The target was ribosomal RNA large subunit methyltransferase H from Synechococcus sp.

Target sequence: MNPSRCRILAVGKVRRDWIQKGIELYLKRLPGLTVTELRDSSPEKEADSIRAALRPDETLIALMEQGECLGSIPFARRLKQFENERLVFVIGGADGLTAELKLQAQWQLSLSPLTFPHELARLMLVEQLFRAQSIVQGRPYHRA

Starting minibinder: MDELDELFEEIMDALDHPEDEEDWMEIYELFIQFVPMLVAYVEDNGGNKDSRKKARKKFEEIEDKFEELDEKEKD

Computed backbone of the complex, before any changes:
Amino acid sequence: MNPSRCRILAVGKVRRDWIQKGIELYLKRLPGLTVTELRDSSPEKEADSIRAALRPDETLIALMEQGECLGSIPFARRLKQFENERLVFVIGGADGLTAELKLQAQWQLSLSPLTFPHELARLMLVEQLFRAQSIVQGRPYHRA
Amino acid sequence: MDELDELFEEIMDALDHPEDEEDWMEIYELFIQFVPMLVAYVEDNGGNKDSRKKARKKFEEIEDKFEELDEKEKD
């Protein structure tokens, strides 16, 4: 995974400072990866904002509860398969993404089979991307 | 249950005196591992009211510790 070819579109603000600090800790270790915050609103208006922010050459990855849930090694392997593409990860607001936007995505990704506060999804995503990069590069990140 | 309790205590111990970025990286790594374990605990108990309440309480205790450290940082 090449962070400079990836970006995150996330609806809403992170209100908890400790979550934002965690996000920033991992982002500085993923140079080039950007996070764009979109105003929270109705799911339909959010979908309009997301579609307006998409670029034609981007592969859309939608985060959702009922998506594909992978362990860290398979996740890293899948990201490597997309390494020649520009990726955009989309995290919806409290009411989630519209069905139409989910169907538009090339990959419906789940970080966990259960619902979490949307602020945590952003933190979990950046951590999982960092872990995937560490696996591919053969760098130690954790005790395993 | 023992594994969940052990990880919870490890997180709470790590949150007592974080000193550098490596300490914070460990805390966030452990926390992100802990969240799916809470989910599994609730599922293993059929999603009943008692298991959900217990999981929420553990999650909130960790949140409170994070927020306590943020408050000290601002002083």
């Amino acid at each position: 995974m090449n962070p400079s070819r990836c970006r995150i579109l996330a609806v809403g603000k992170v209100r908890r400072d400790w979550i934002q600090k965690g996000i920033e800790l991992y982002l500085k270790r993923l140079p080039g990866l950007t996070v764009t915050e979109l105003r929270d609103s109705s799911p339909e208006k959010e979908a309009d904002s997301i579609r307006a922010a998409l670029r034609p050459d981007e592969t859309l990855i939608a985060l959702m509860e009922q998506g594909e849930c992978l362990g860290s090694i398979p996740f890293a392997r899948r990201l490597k398969q997309f390494e020649n593409e520009r990726l955009v990860f989309v995290i919806g607001g409290a009411d989630g993404l519209t069905a139409e936007l989910k169907l538009q995505a090339q990959w419906q990704l789940s970080l966990s089979p259960l619902t979490f506060p949307h602020e945590l999804a952003r933190l979990m995503l950046v951590e999982q991307l960092f872990r995937a990069q560490s696996i591919v590069q053969g760098r130690p990140y954790h005790r395993a | 249950m023992d594994e969940l309790d052990e990880l919870f205590e490890e997180i709470m111990d790590a949150l007592d005196h974080p000193e550098d970025e490596e300490d914070w990286m460990e805390i966030y790594e452990l926390f992100i591992q802990f969240v799916p374990m809470l989910v599994a605990y609730v599922e293993d108990n059929g999603g009943n009211k008692d298991s959900r309440k217990k999981a929420r309480k553990k999650f909130e205790e960790i949140e409170d510790k994070f927020e306590e450290l943020d408050e000290k940082e601002k002083d």

All structures and outcomes described here were predicted by computation, and none was measured in the laboratory.

## Round 1

Tyr28Leu/Ile32Lys/Glu63Gln ranked far worse than the starting design, which remained the incumbent. On binder helix 2, Tyr28 had hydrogen-bonded to the backbone of target Trp18 and Gly22 and nestled against Leu25, Tyr26 and Leu123, while binder Ile32 had touched target Glu127. On helix 3, Glu63 had formed a salt bridge with target Arg16. The variant could not be placed reliably on the target, so the lost tyrosine was only a suspected cause.

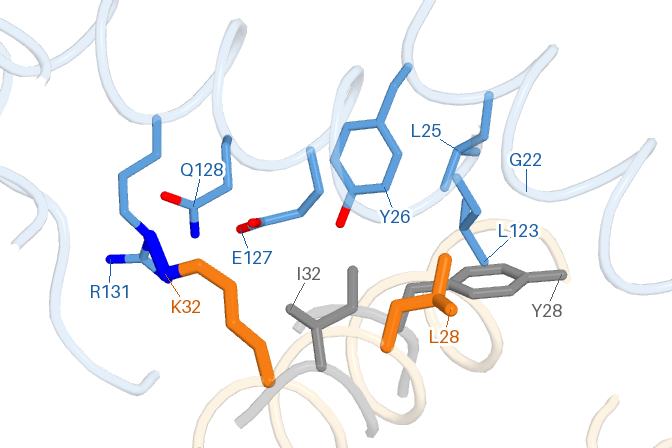
Tyr28Leu and Ile32Lys, with old side chains gray, new ones orange, and target residues including Gly22, Tyr26 and Glu127 blue. The close-ups each come from a single predicted structure, whose polar contacts are dashed; the text counts only contacts that most of the models share.

## Round 2

Asp70Leu ranked better and became the incumbent. The aspartate, on binder helix 3, had paired with target Lys21 and hydrogen-bonded to the Trp18 backbone, but it also lay near the negative charge of Asp17. Leucine made nonpolar contact with the same residues. Relief of the repulsion, together with this packing, probably outweighed the polar bonds given up.

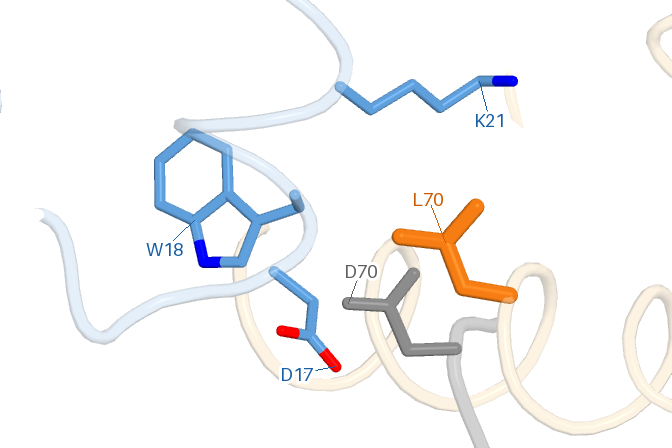
Asp70Leu beside target Asp17, Trp18 and Lys21.

## Round 3

With Glu26Leu/Tyr28Phe/Leu30Gln/Gln33Phe, all on helix 2, the design ranked worse. Binder Phe28 still lay against target Gly22, Leu25 and Tyr26 but had no hydroxyl to bond with the backbone. The salt bridge from binder Glu26 to target Arg143 also went, and positions 26, 30 and 33 made no lasting contact. The missing hydroxyl was a plausible cause, though it was not tested alone.

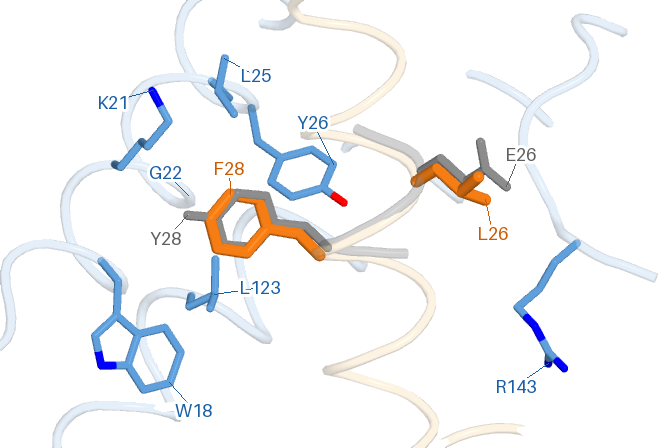
Tyr28Phe and Glu26Leu with target Trp18, Gly22, Tyr26 and Arg143.

## Round 4

The single substitution Met25Glu ranked worse. From binder helix 2, methionine had reached across target Leu25, Tyr26, Arg29 and Phe130. Glutamate kept the Leu25 contact and formed a salt bridge with Arg29, but lost the aromatic rings. This patch appeared to reward a flexible hydrophobic side chain more than a complementary charge.

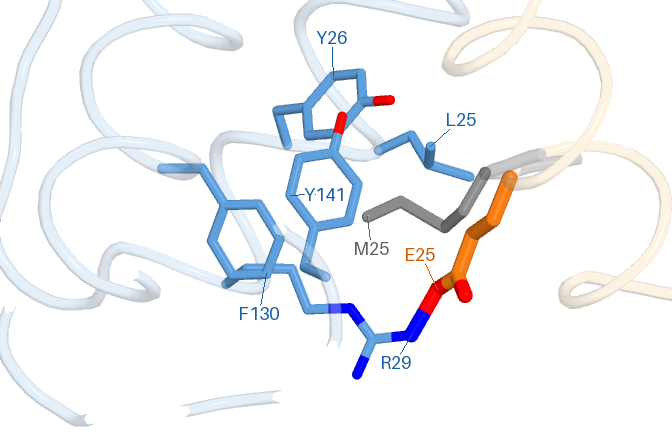
Met25Glu among target Leu25, Tyr26, Arg29 and Phe130.

## Round 5

Met25Arg/Tyr28Phe/Phe66Ile/Leu70Val ranked far worse than the incumbent. Binder Arg25 brought a positive charge close to target Arg29 and gave up the hydrophobic contacts of methionine, while Phe28 again lacked the backbone hydrogen bonds. On helix 3, Ile66 and Val70 kept their predecessors' partners, which suggested that most of the damage arose on helix 2.

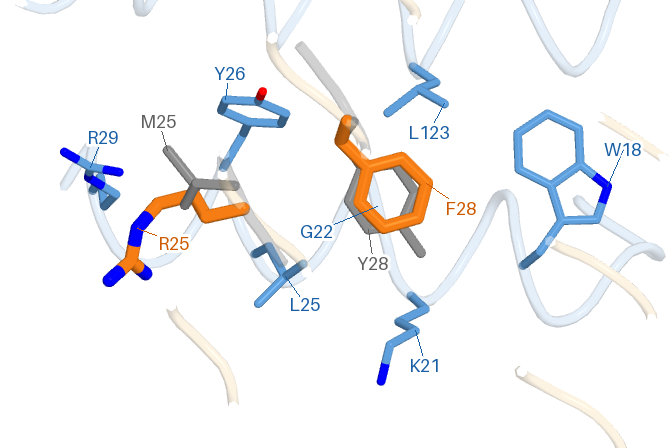
Tyr28Phe and Met25Arg with target Gly22, Leu25, Tyr26 and Arg29.

## Round 6

The variant Glu21Trp/Ile32Leu/Glu73Lys/Lys74Phe ranked worse. Binder Glu21, on helix 2, had paired with target Lys28 and Arg29, whereas tryptophan merely leaned on Arg29. At the end of helix 3, positions 73 and 74 lost their salt bridges to target Lys21 and Asp17, respectively. Since binder Leu32 retained contact with target Leu123, Met124 and Glu127, the lost charge pairing was the likelier explanation.

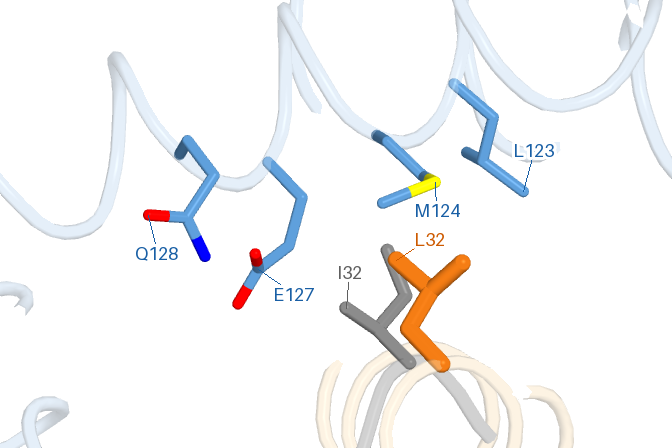
Ile32Leu facing target Leu123, Met124, Glu127 and Gln128.

## Round 7

Glu21Asp/Val35Leu/Glu73Ser ranked about level with the incumbent and was not kept. The shorter acid at binder position 21 still reached target Lys28 and Arg29, and Leu35, farther along helix 2, met target Phe116 as valine had. Binder Ser73 gave up the salt bridge to target Lys21, which therefore seemed dispensable.

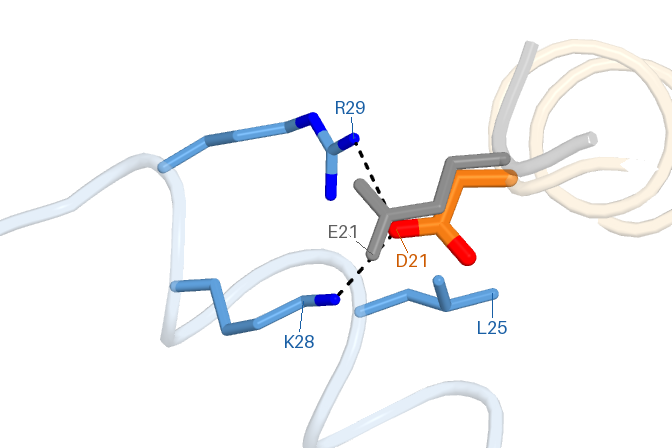
Glu21Asp near target Leu25, Lys28 and Arg29.

## Round 8

Glu67Met left the ranking essentially unchanged, and the incumbent stood. Methionine at this helix 3 position settled against target Trp18, which glutamate had only grazed. Other binder side chains already contacted that tryptophan, so further packing may have had little to add.

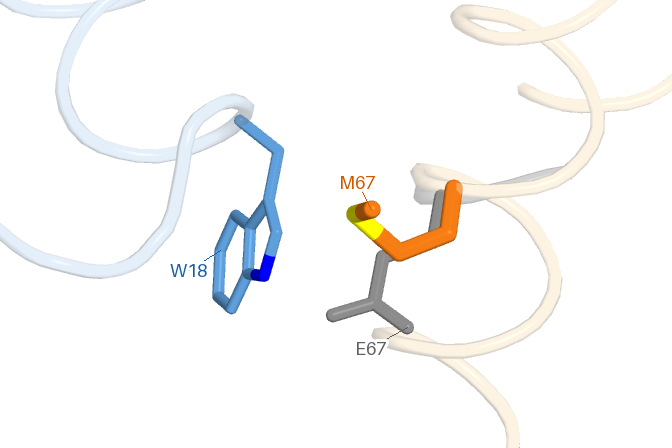
Glu67Met beside target Trp18.

## Round 9

Glu21Arg/Pro36Phe/Ala40Leu/Glu63Leu ranked far worse. Binder Arg21 lost hold of the target, as might be expected where an acid had faced target Lys28 and Arg29. Binder Phe36 gained contact with target Met124 and Gln128, while Leu40 found no steady partner. Binder Leu63 stayed against target Trp18 without the polar bonds of glutamate, and binder Tyr28 lost its bond to target Gly22. The charge reversal was a likely contributor, but its share could not be separated.

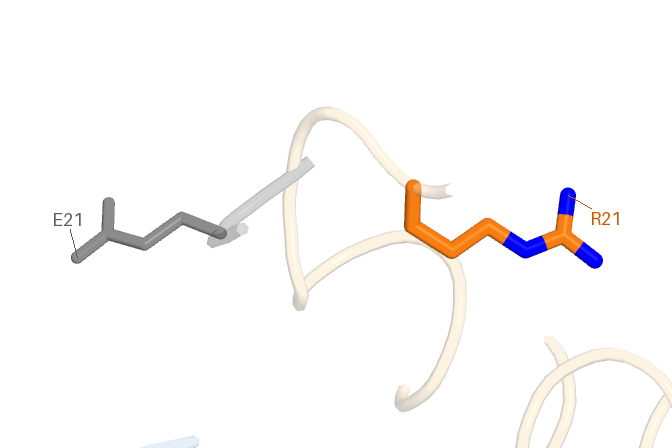
Glu21Arg, with the old binder laid onto the new pose and no target residue near enough to draw.

## Round 10

Glu29Met/Phe66Leu/Glu73Trp ranked about the same and was set aside. On binder helix 2, Met29 lay against target Tyr141 and Arg143 but forfeited the salt bridges to Arg131 and Arg143. Binder Leu66 preserved contact with target Trp18, and Trp73 made no persistent contact. Neither of the replaced glutamates appeared essential.

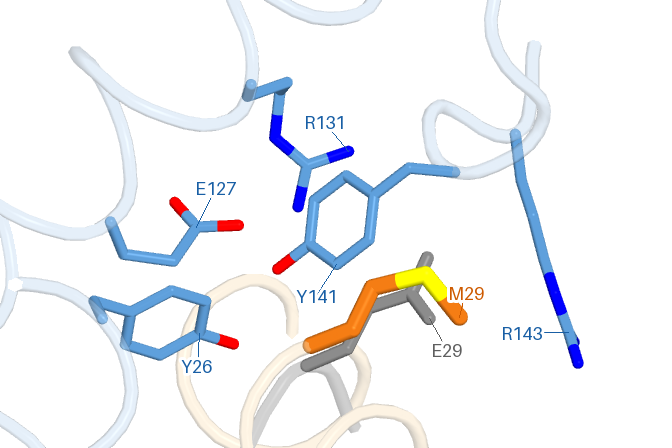
Glu29Met with target Arg131, Tyr141 and Arg143.

## Round 11

Glu21Asp/Glu26Gln/Glu29Gly/Ala40Gly made no appreciable difference to the ranking and was not adopted. Binder Asp21 again held target Lys28 and Arg29. Binder Gln26 lost the pairing with target Arg143, and Gly40 had no steady partner. Despite lacking a side chain, binder Gly29 hydrogen-bonded through its backbone to target Tyr26 and Arg131, perhaps offsetting the lost charges.

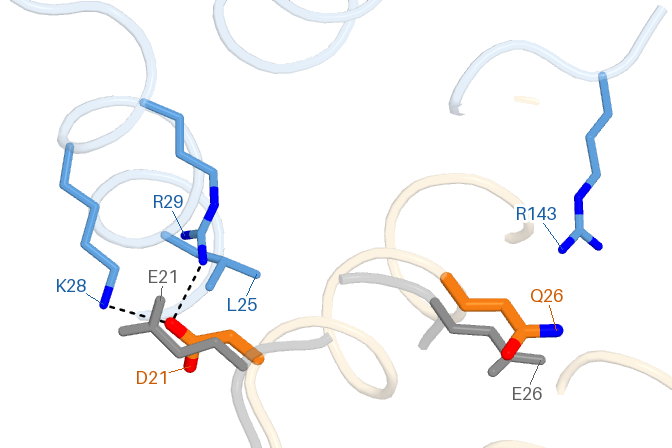
Glu21Asp and Glu26Gln with target Leu25, Lys28, Arg29 and Arg143.

## Round 12

The design carrying Trp24Gln/Glu43Asp/Glu63Ala/Phe66Arg ranked far worse, and no dependable model of its complex emerged. In the incumbent, binder Trp24 had rested on target Lys21, binder Glu63 and Phe66 had both engaged target Trp18, and binder Glu43 had only brushed target Leu114. Removing several contacts around Trp18 and Lys21 at once may have undermined that end of the interface.

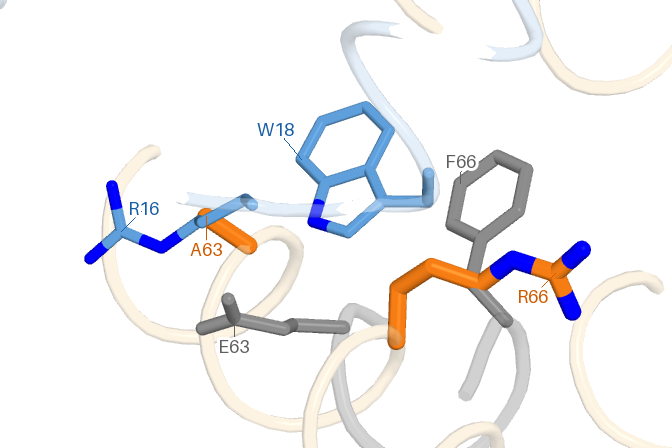
Glu63Ala and Phe66Arg near target Arg16 and Trp18.

## Round 13

Glu10Arg ranked on a par with the incumbent, which was retained. This position on binder helix 1 skimmed target Arg143 before the substitution and Ala144 afterward. It was probably too peripheral for even a reversal of charge to matter.

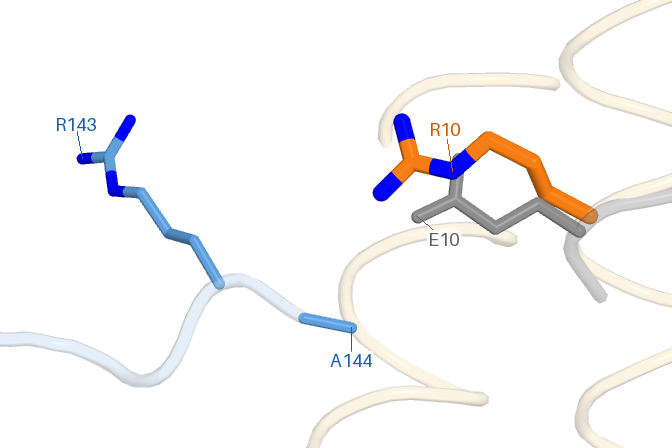
Glu10Arg near target Arg143 and Ala144.

## Round 14

Ile32Val/Pro36Arg/Val39Gly ranked better, and these helix 2 substitutions were carried forward. Binder Pro36 had scarcely reached target Phe116, but arginine lay along target Met124 and Gln128 and hydrogen-bonded to the backbone of target Leu70 and Leu111. Its long stem suits such packing, and its tip can donate hydrogen bonds to carbonyl oxygens.

Binder Val32 kept target Met124 and Glu127 but released Leu123, while binder Gly39 retained only a glancing contact around target Leu114. Arginine offered the most evident gain, although the smaller neighbors or the removal of a helix-distorting proline could also have helped.

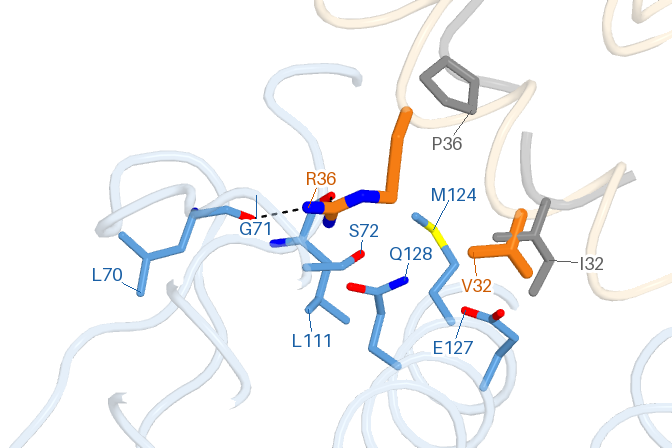
Pro36Arg and Ile32Val with target Leu70, Leu111, Met124, Glu127 and Gln128.

## Round 15

Leu7Val/Tyr28Trp/Glu43Ile ranked worse than the new incumbent. Binder Trp28 fitted against target Trp18, Gly22, Tyr26 and Leu123, but lost the backbone hydrogen bonds and the contacts with Lys21 and Leu25. Binder position 7 had been marginal, and Ile43 touched target Pro113 as glutamate had. The pattern again suggested that an aromatic ring alone could not replace tyrosine.

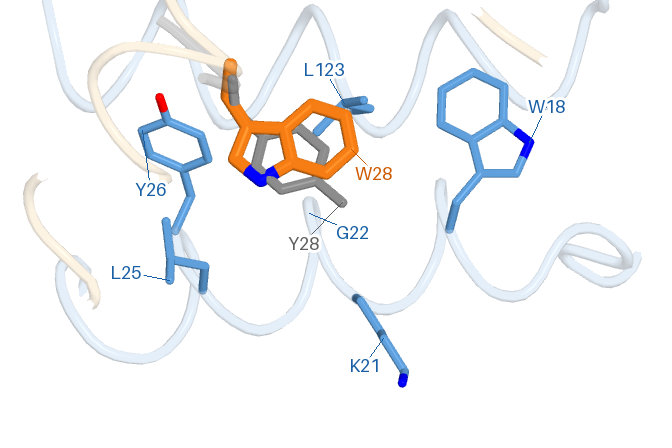
Tyr28Trp among target Trp18, Gly22, Tyr26 and Leu123.

## Round 16

With Glu29Ser/Ala40Asn/Glu63Met/Glu67Gln, the design ranked better and replaced the incumbent. Binder Ser29 exchanged a salt bridge with target Arg131 for a hydrogen bond and stayed against Tyr141, while binder Asn40 just reached target Pro113. On helix 3, Met63 lay against target Arg16 and Trp18, and binder Gln67 hydrogen-bonded to that tryptophan.

The former salt bridge to Arg16 was evidently not required. Combined nonpolar and polar contact around Trp18 may have helped, as may new contacts from binder Leu38 and Phe59 to target Leu114, but no substitution could be credited alone.

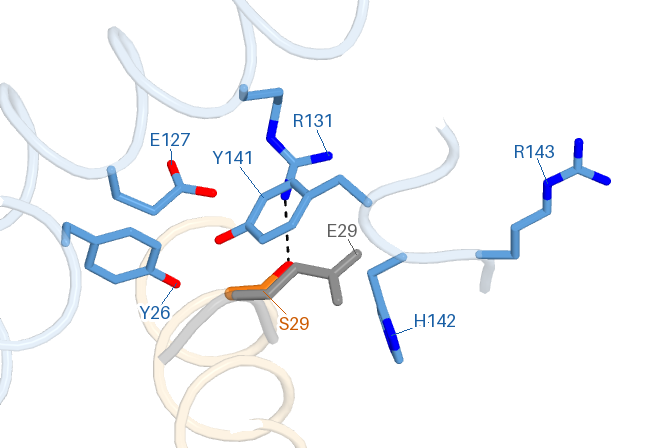
Glu29Ser with target Tyr26, Arg131 and Tyr141.

## Round 17

Val35Leu ranked about the same and was not retained. The larger binder side chain kept contact with target Met124 and added Phe116, but the backbone hydrogen bond to Ser112 disappeared. Binder Leu38 and Phe59 also parted from target Leu114, so gains and losses seemed to cancel.

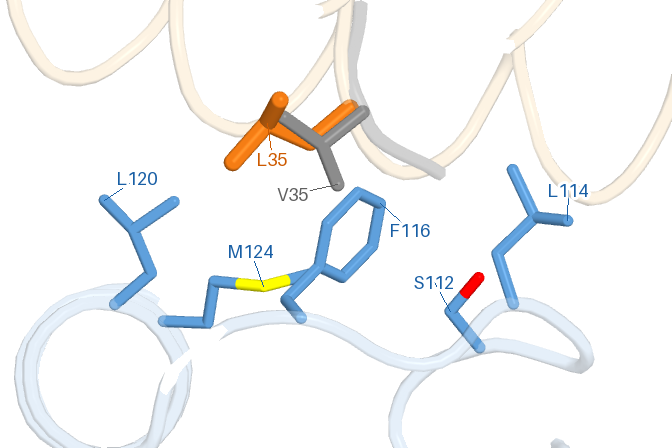
Val35Leu among target Ser112, Leu114, Phe116 and Met124.

## The resulting design

The best design was that of round 16, which ranked far better than the start and had a confidently predicted interface. It carried Glu29Ser/Ile32Val/Pro36Arg/Val39Gly/Ala40Asn/Glu63Met/Glu67Gln/Asp70Leu.

Final sequence: MDELDELFEEIMDALDHPEDEEDWMEIYSLFVQFVRMLGNYVEDNGGNKDSRKKARKKFEEIMDKFQELLEKEKD

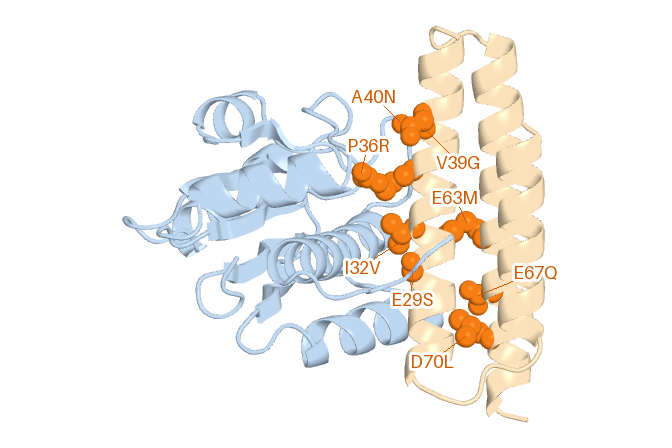
The final complex, with the target pale blue, the binder pale orange and the side chains that differ from the start as orange spheres.

## What the target favored

On binder helix 2, the predictions favored an acid at position 21 facing target Lys28 and Arg29, and a hydrophobic methionine at 25 against target Leu25, Tyr26 and Phe130. Position 28 was best served by tyrosine, which combined ring packing with hydrogen bonds to the target backbone. An aliphatic residue suited 32 and 35, and arginine at 36, introduced alongside Val32 and Gly39, reached the backbone of target Leu70 and Leu111. Position 29 tolerated varied side chains.

On helix 3, they favored surrounding target Trp18 with nonpolar residues at 63, 66 and 70 and a hydrogen-bonding glutamine at 67, while binder Phe59 covered target Leu114, Phe116, Pro117 and Leu120. Of the gains, only Asp70Leu was established in isolation.

The predictions argued against aspartate at binder position 70, beside target Asp17, and glutamate at 25. Less directly, from combined substitutions, they also argued against arginine at 21 or 25, any tested replacement of Tyr28, and stripping several contacts from around target Trp18 at once.